# Nanobody variants against molybdopterin-guanine dinucleotide biosynthesis protein A

The target was molybdopterin-guanine dinucleotide biosynthesis protein A from Alphaproteobacteria.

Target sequence: MSTALASIDVGVVAERRDAANPWIDHVWTPSAVVHGAPAAEPWTIIHEDNGRAEFFVGLAKIELFASATAHYRDNLASGDPRVWVILRPTGVSPPFDLVAVTADPAEGEGYTQAGADLVDAVTMPASIIEFVAGFVAEHHVEREFFKRKRDRHPSDALSKRPRGDNDER

Starting nanobody, numbered sequentially along the chain: DVQLQESGGGLVQAGGSLRLSCAASGSFLNIFFAGWWRQAPGKEREFVARIFTDGNTALADSVKGRFTISIDSAENTLALQMNRLKPEDTAVYYCFAMFGRRYWGQGTQVTVSS

Predicted structure:
Amino acid sequence: MSTALASIDVGVVAERRDAANPWIDHVWTPSAVVHGAPAAEPWTIIHEDNGRAEFFVGLAKIELFASATAHYRDNLASGDPRVWVILRPTGVSPPFDLVAVTADPAEGEGYTQAGADLVDAVTMPASIIEFVAGFVAEHHVEREFFKRKRDRHPSDALSKRPRGDNDER
Amino acid sequence: DVQLQESGGGLVQAGGSLRLSCAASGSFLNIFFAGWWRQAPGKEREFVARIFTDGNTALADSVKGRFTISIDSAENTLALQMNRLKPEDTAVYYCFAMFGRRYWGQGTQVTVSS
């Protein structure tokens, strides 16, 4: 059973652009995730210029799980930490429901492969990087190598040890 | 209620610079976003720049490379640095902020002479 151990409130922003394709009126792309929980109505226009507009889509929580700390660590170590935004088409106005915002690349991949949603990654803001890094430092347990190496991320623990009482506290 | 007060407008020659400031009775660190809009005579109000609390910025195409938006947290002000000004930048410039509600300043005149 997986229960979130921490969460951080975010606002989601998406860009609407006029489409060059005559079959599509607009192209929508998540454009930013902003730390905080503003008291604004979902789908409020932020600005519009030259056939482009940004909308405040709504609020979400980025939830963090102890079971996913390796994924968060790999994301943070990537040199370009990202947050995945999942928008589900509604066929009406507003055009999407905000389904999820996640720091776990594997969760984003799962939504992409399901095929029902618009899934994009945006830059992880510095305050969220700090929050996620603190979570990883507190909750990630380095794994000992088994005798046969596994195909794991290079940042895995350096040594293989039998269970002992020297660093379990 | 939040009040926004613009300053720094004025008359400047083309190619010159001005720095607009906007003071708020609420903290800019507690906003969702803030920005600058402008309105030239006989025209609709148009977007100039916006900034999120994490420093993410966007600028209108007409001002990219010339204008910079920032928040000075020590002075609790929103700023617009305007360089290489052109006559077509002549407008009333309005400070905007979202503190749960939308707030507009009263505007400050910028006039760029040839």

All structures and outcomes described here were predicted, and none was measured.

## A58Y + F99Y

In the binder, A58 of CDR2 grazed target H47, while F99 of CDR3 had no stable contact. The variant scored far below the starting design, which remained the baseline. It could not be placed reliably on the target. A tyrosine at 58 may have crowded the interface, although this step did not separate the two changes.

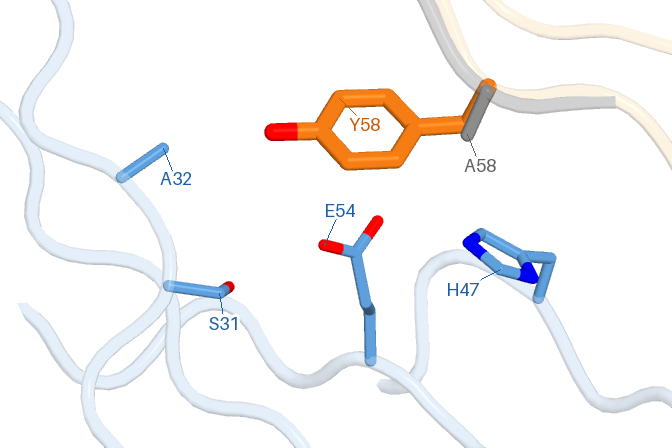
A58Y laid onto the earlier pose, with the old side chain in gray, the new one in orange and target S31, A32, H47 and E54 in blue. These views use one predicted model apiece and draw its polar contacts as dashes; the text goes by what most predictions agree on, which may be fewer bonds.

## T53G + F99Y

F99Y was next paired with a change at CDR2 residue T53, which lightly touched target V34 and H35. The calculation favored this pair, and it became the baseline. Neither new residue made a lasting contact, but binder F32 gained packing on target A40, and binder D61 no longer lay near the like-charged target D49. Glycine may have let the loop settle differently. The tolerance of Y99 here also pointed to A58Y as the earlier liability.

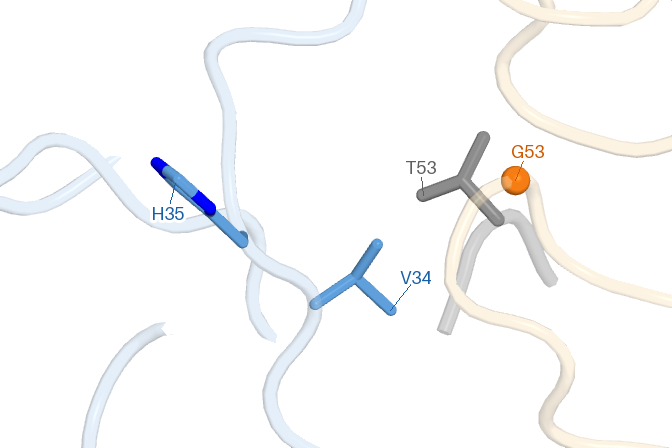
T53G beside target V34 and H35.

## F32Y + F52R

F32 in CDR1 rested against target P38, A40, I46 and F56, and F52 in CDR2 covered target V13, V34 and I46. Replacing both was expected to reduce affinity sharply. No dependable binding mode emerged, plausibly because a hydroxyl and a charge were costly to bury on these nonpolar surfaces.

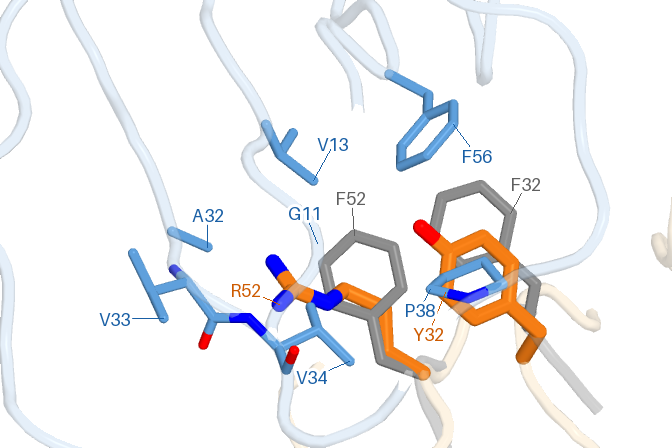
F32Y + F52R overlaid on the earlier pose, near target V13, V34, P38 and F56.

## M98K + G100S

Within CDR3, M98 packed against target A40 and G100 brushed target A39. The changes were computed to be highly unfavorable, and the complex was left undefined. The alanines offered no partner for a lysine's charge, and serine may have restricted the loop.

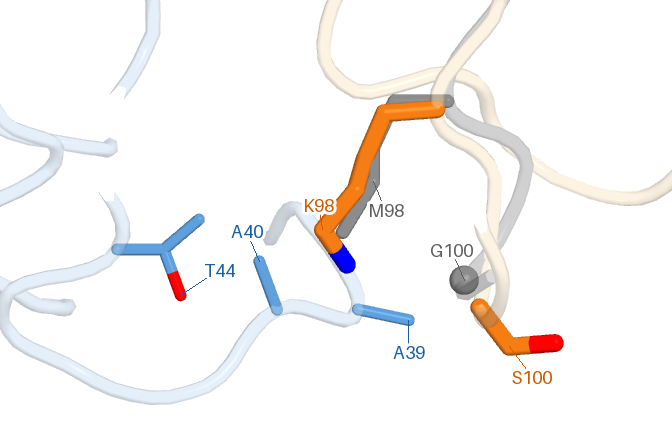
M98K + G100S overlaid on the earlier pose, with target A39, A40 and T44.

## F33I + D54N

CDR1 residue F33 lay against target I46, while D54 in CDR2 skimmed target V33, V34, H35 and P125. This variant scored far below the baseline. It had no reliable placement, and the old contacts did not reveal whether the altered shape or the lost charge mattered more.

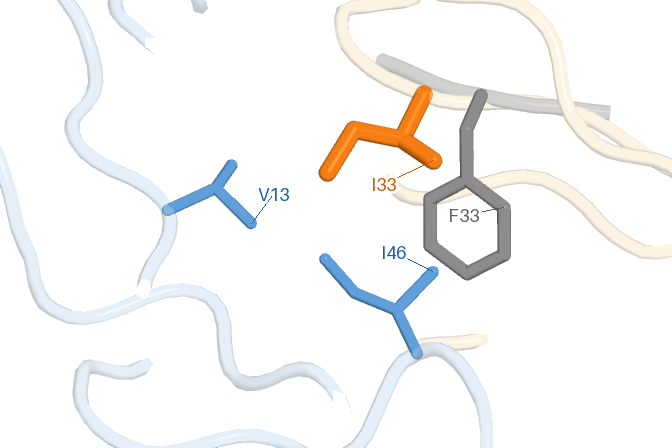
F33I with target V13 and I46.

## F32I + R50I

This step changed F32, on the patch around target P38 and F56, and CDR2 residue R50, which contacted target I46 and formed a salt bridge with target E54. The calculation strongly disfavored the pair and gave no clear pose. Isoleucine could supply neither a flat ring nor a positive charge, and either loss could have been responsible.

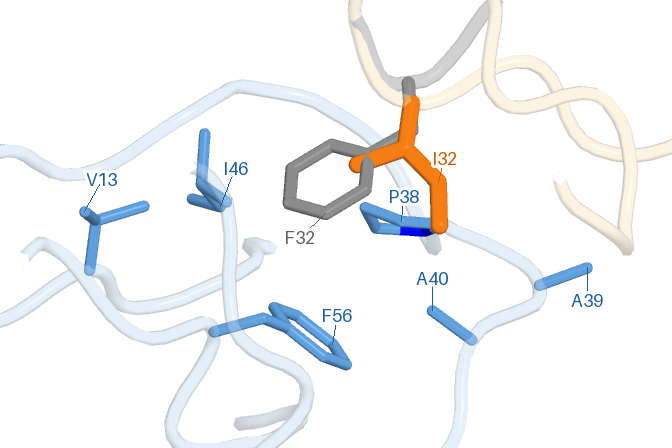
F32I overlaid on the earlier pose, among target P38, A40, I46 and F56.

## F32Y + N56M

F32, on the same nonpolar patch, was changed along with CDR2 residue N56, which only just reached target A32. A large reduction in affinity was expected, and the binding geometry was uncertain. A second poor result with Y32 suggested that its hydroxyl suited the patch badly, though the change had not been isolated.

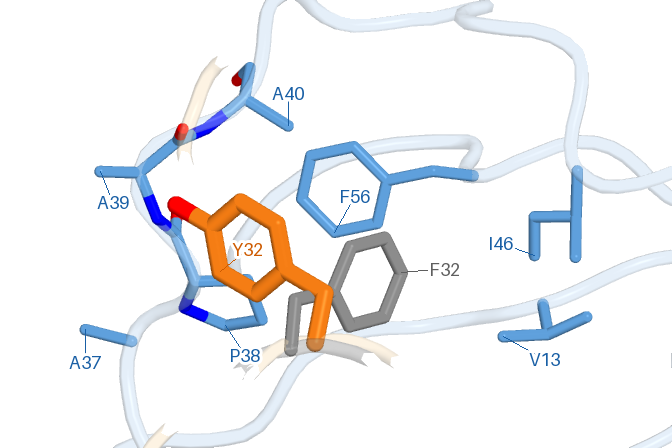
F32Y overlaid on the earlier pose, among target P38, A40, I46 and F56.

## G55E + M98L

G55 in CDR2 had no persistent contact, and M98 in CDR3 leaned on target A40. The variant scored above the baseline, and both changes were carried forward. E55 made no stable contact, whereas L98 reached target A40, T44 and F56. The pose shifted, moving binder F32 from target A40, I46 and F56 onto V34, H35 and G36. Branched leucine may have filled the nonpolar surface better, but a contribution from E55 could not be excluded.

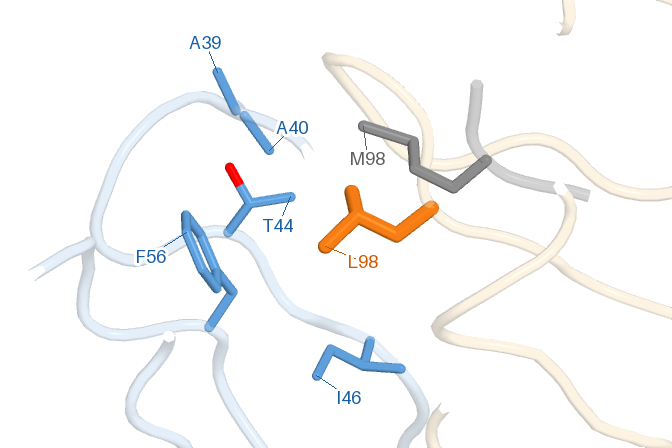
M98L with target A40, T44 and F56.

## F32Y + R50N

In the new baseline, F32 lay along target V34 through P38, and R50 met target H47 while keeping its salt bridge to E54. Changing them was computed to be very unfavorable. No pose could be trusted. Short, neutral asparagine could not replace the ion pair, which probably added to any cost of the tyrosine.

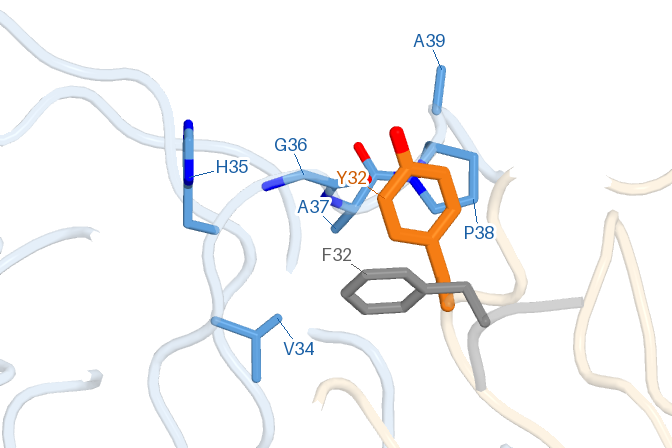
F32Y overlaid on the earlier pose, along target V34 through A39.

## F32L + F33T

Next to F32 and its contacts with target V34 through P38, binder F33 now covered target V13, V34, A37, P38, I46 and F56. The double change was heavily disfavored by the calculation. The variant found no settled position, perhaps because removing both CDR1 rings sacrificed too much hydrophobic surface.

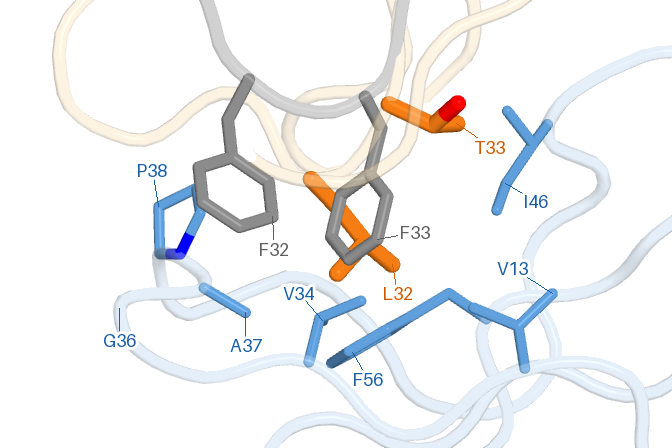
F32L + F33T overlaid on the earlier pose, with target V13, V34, P38, I46 and F56.

## F52E + G100T

F52 contacted target V13, A32, V34, I46 and E54, and G100 shared a backbone hydrogen bond with target E41. The pair was expected to reduce affinity greatly and yielded no credible complex. Glutamate would have faced nonpolar residues and the like-charged target E54, while threonine may have distorted the CDR3 backbone.

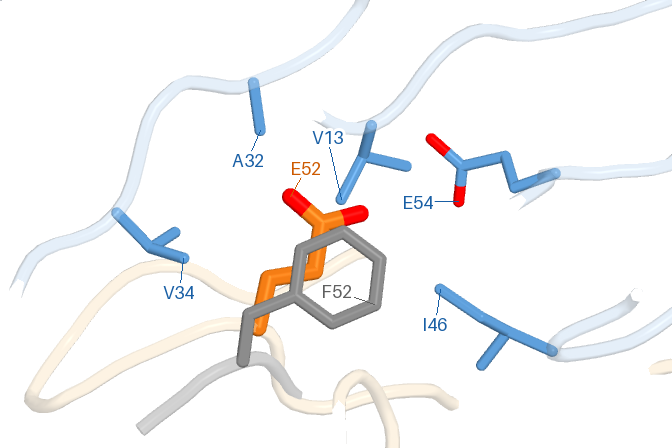
F52E overlaid on the earlier pose, facing target V13, A32, V34, I46 and E54.

## F52L + L98M

This step altered F52, with the same five contacts, and returned L98, which lay on target A40, T44 and F56, to methionine. The result scored far below the baseline. L52 retained only target V13 and V34, and M98 only target T44. CDR1 also lost some packing. Thinner hydrophobic coverage apparently outweighed new contacts from binder W37 to target H47 and from binder R102 to the backbone of target I45.

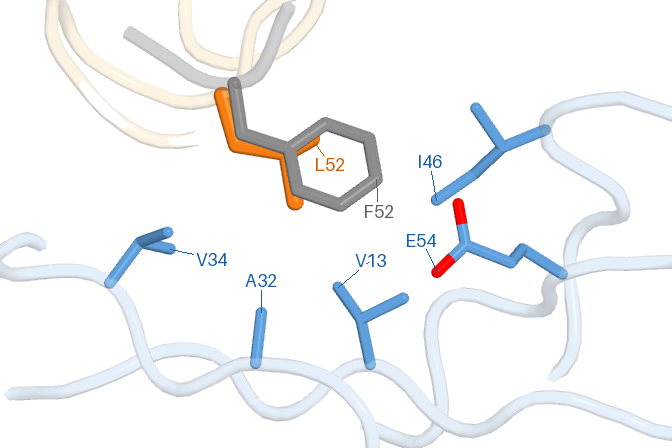
F52L with target V13, A32, V34, I46 and E54.

## R50N + R102L

Two binder arginines were replaced: R50, which touched target H47 and paired with E54, and R102 in CDR3, which lay against target I46. The calculation disfavored this by a wide margin, leaving the pose unresolved. Loss of the salt bridge was a plausible cause shared with the earlier R50N variant.

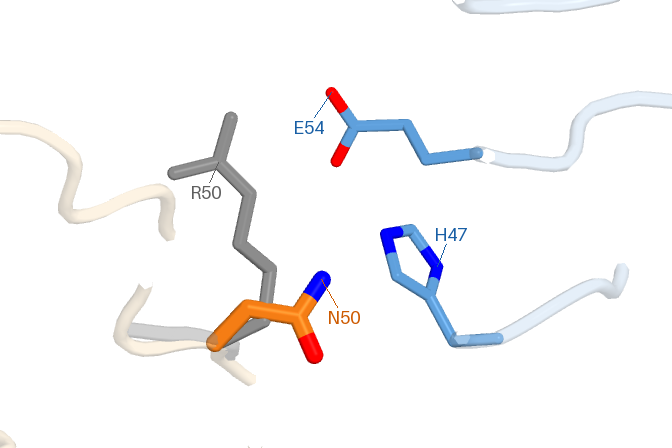
R50N overlaid on the earlier pose, beside target H47 and E54.

## R101L + R102V

In CDR3, R101 made marginal contact with target T44, and R102 rested on target I46. These changes were computed to be strongly unfavorable. L101 had no lasting contact, and V102 only grazed target T44 and I45. Target H47 lost binder F96 and gained binder W37. Valine probably lacked arginine's reach, and removing two positive charges near an acidic surface may also have mattered.

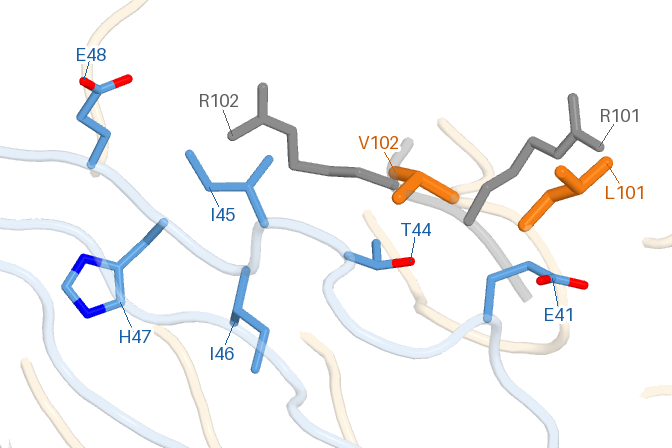
R101L + R102V near target E41 and T44 through E48.

## F33V + F96V

F33 spanned target V13, V34, A37, P38, I46 and F56, while F96 in CDR3 contacted target I46 and H47. The pair was expected to enhance affinity and became the baseline. V33 kept only target I46, and V96 had no stable contact. The pose shifted again, returning binder F32 from target V34, H35 and G36 to A40, I46 and F56. The smaller side chains may have made room for that ring, since the lost contacts alone did not explain the gain.

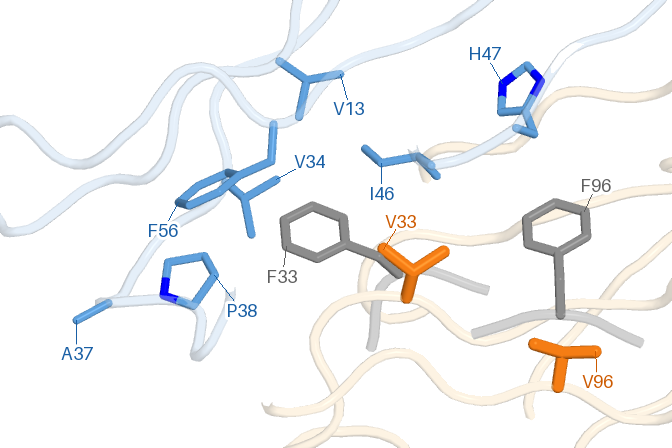
F33V + F96V with target V13, V34, P38, I46, H47 and F56.

## F52V + L98S

F52 now sat on target V13, A32, V34 and I46, and L98 on target T44. With smaller residues at both sites, the design scored far below the baseline. Its placement was uncertain, but valine probably could not span the patch, and serine offered little nonpolar surface.

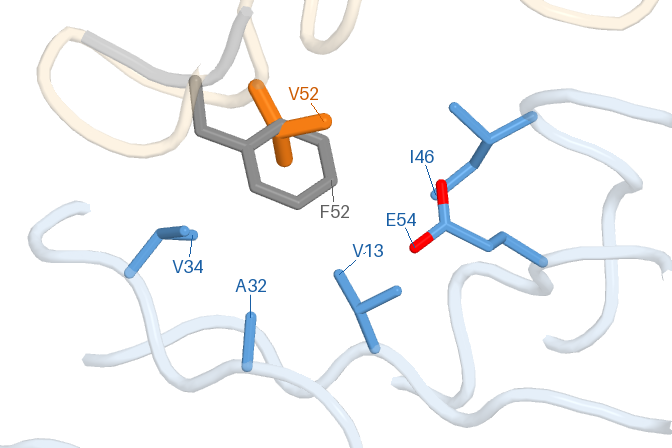
F52V with target V13, A32, V34 and I46.

## F52W + L98W

The same residues, F52 on the patch around target V34 and L98 on target T44, were enlarged to tryptophan. This was computed to be highly unfavorable, with no well-defined complex. The larger rings may have exceeded the space at one or both sites.

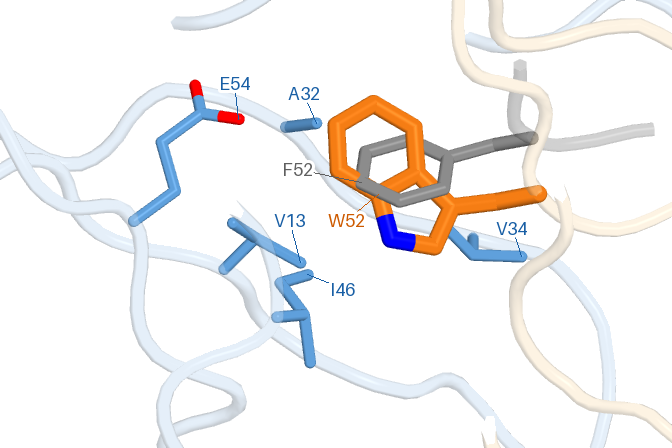
F52W with target V13, A32, V34 and I46.

## T53G + F99Y + G55E + M98L + F33V + F96V

The best design carried these six changes and scored far above the start, with a confidently predicted interface.

Final sequence: DVQLQESGGGLVQAGGSLRLSCAASGSFLNIFVAGWWRQAPGKEREFVARIFGDENTALADSVKGRFTISIDSAENTLALQMNRLKPEDTAVYYCVALYGRRYWGQGTQVTVSS

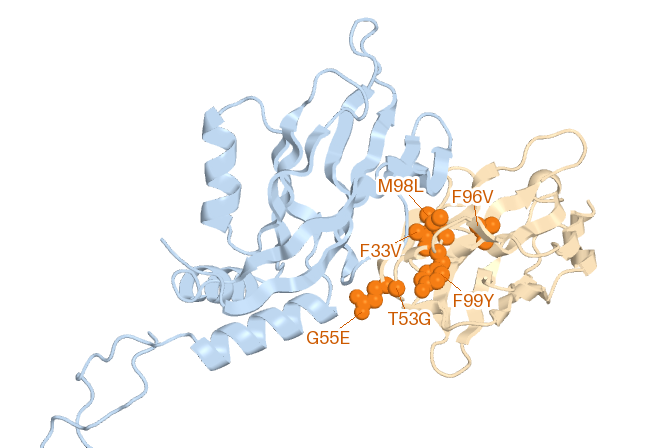
The final complex, with the target in pale blue, the binder in pale orange and side chains that differ from the start as orange spheres.

The predictions favored a binder that covered the target's nonpolar surface with two phenylalanines: F32 on target V13, P38, A40, I46 and F56, and F52 on target V13, A32, V34 and I46. Beside them, binder R50 supplied a positive charge for target E54, and framework W37 and F47 packed against target H47. In CDR3, the preferred design placed L98 on target T44 and Y99 on target A39. Binder G100 hydrogen-bonded to the backbone of target A39, and binder R102 to that of target I45 and I46. Valines at binder positions 33 and 96 were jointly favored over phenylalanines, so more bulk was not always better.

The calculation disfavored every variant that replaced binder F32, R50, F52, G100 or R102, as well as those with a charged, small polar or very large residue at 98. Because all changes came in pairs, these preferences for individual positions remained inferences.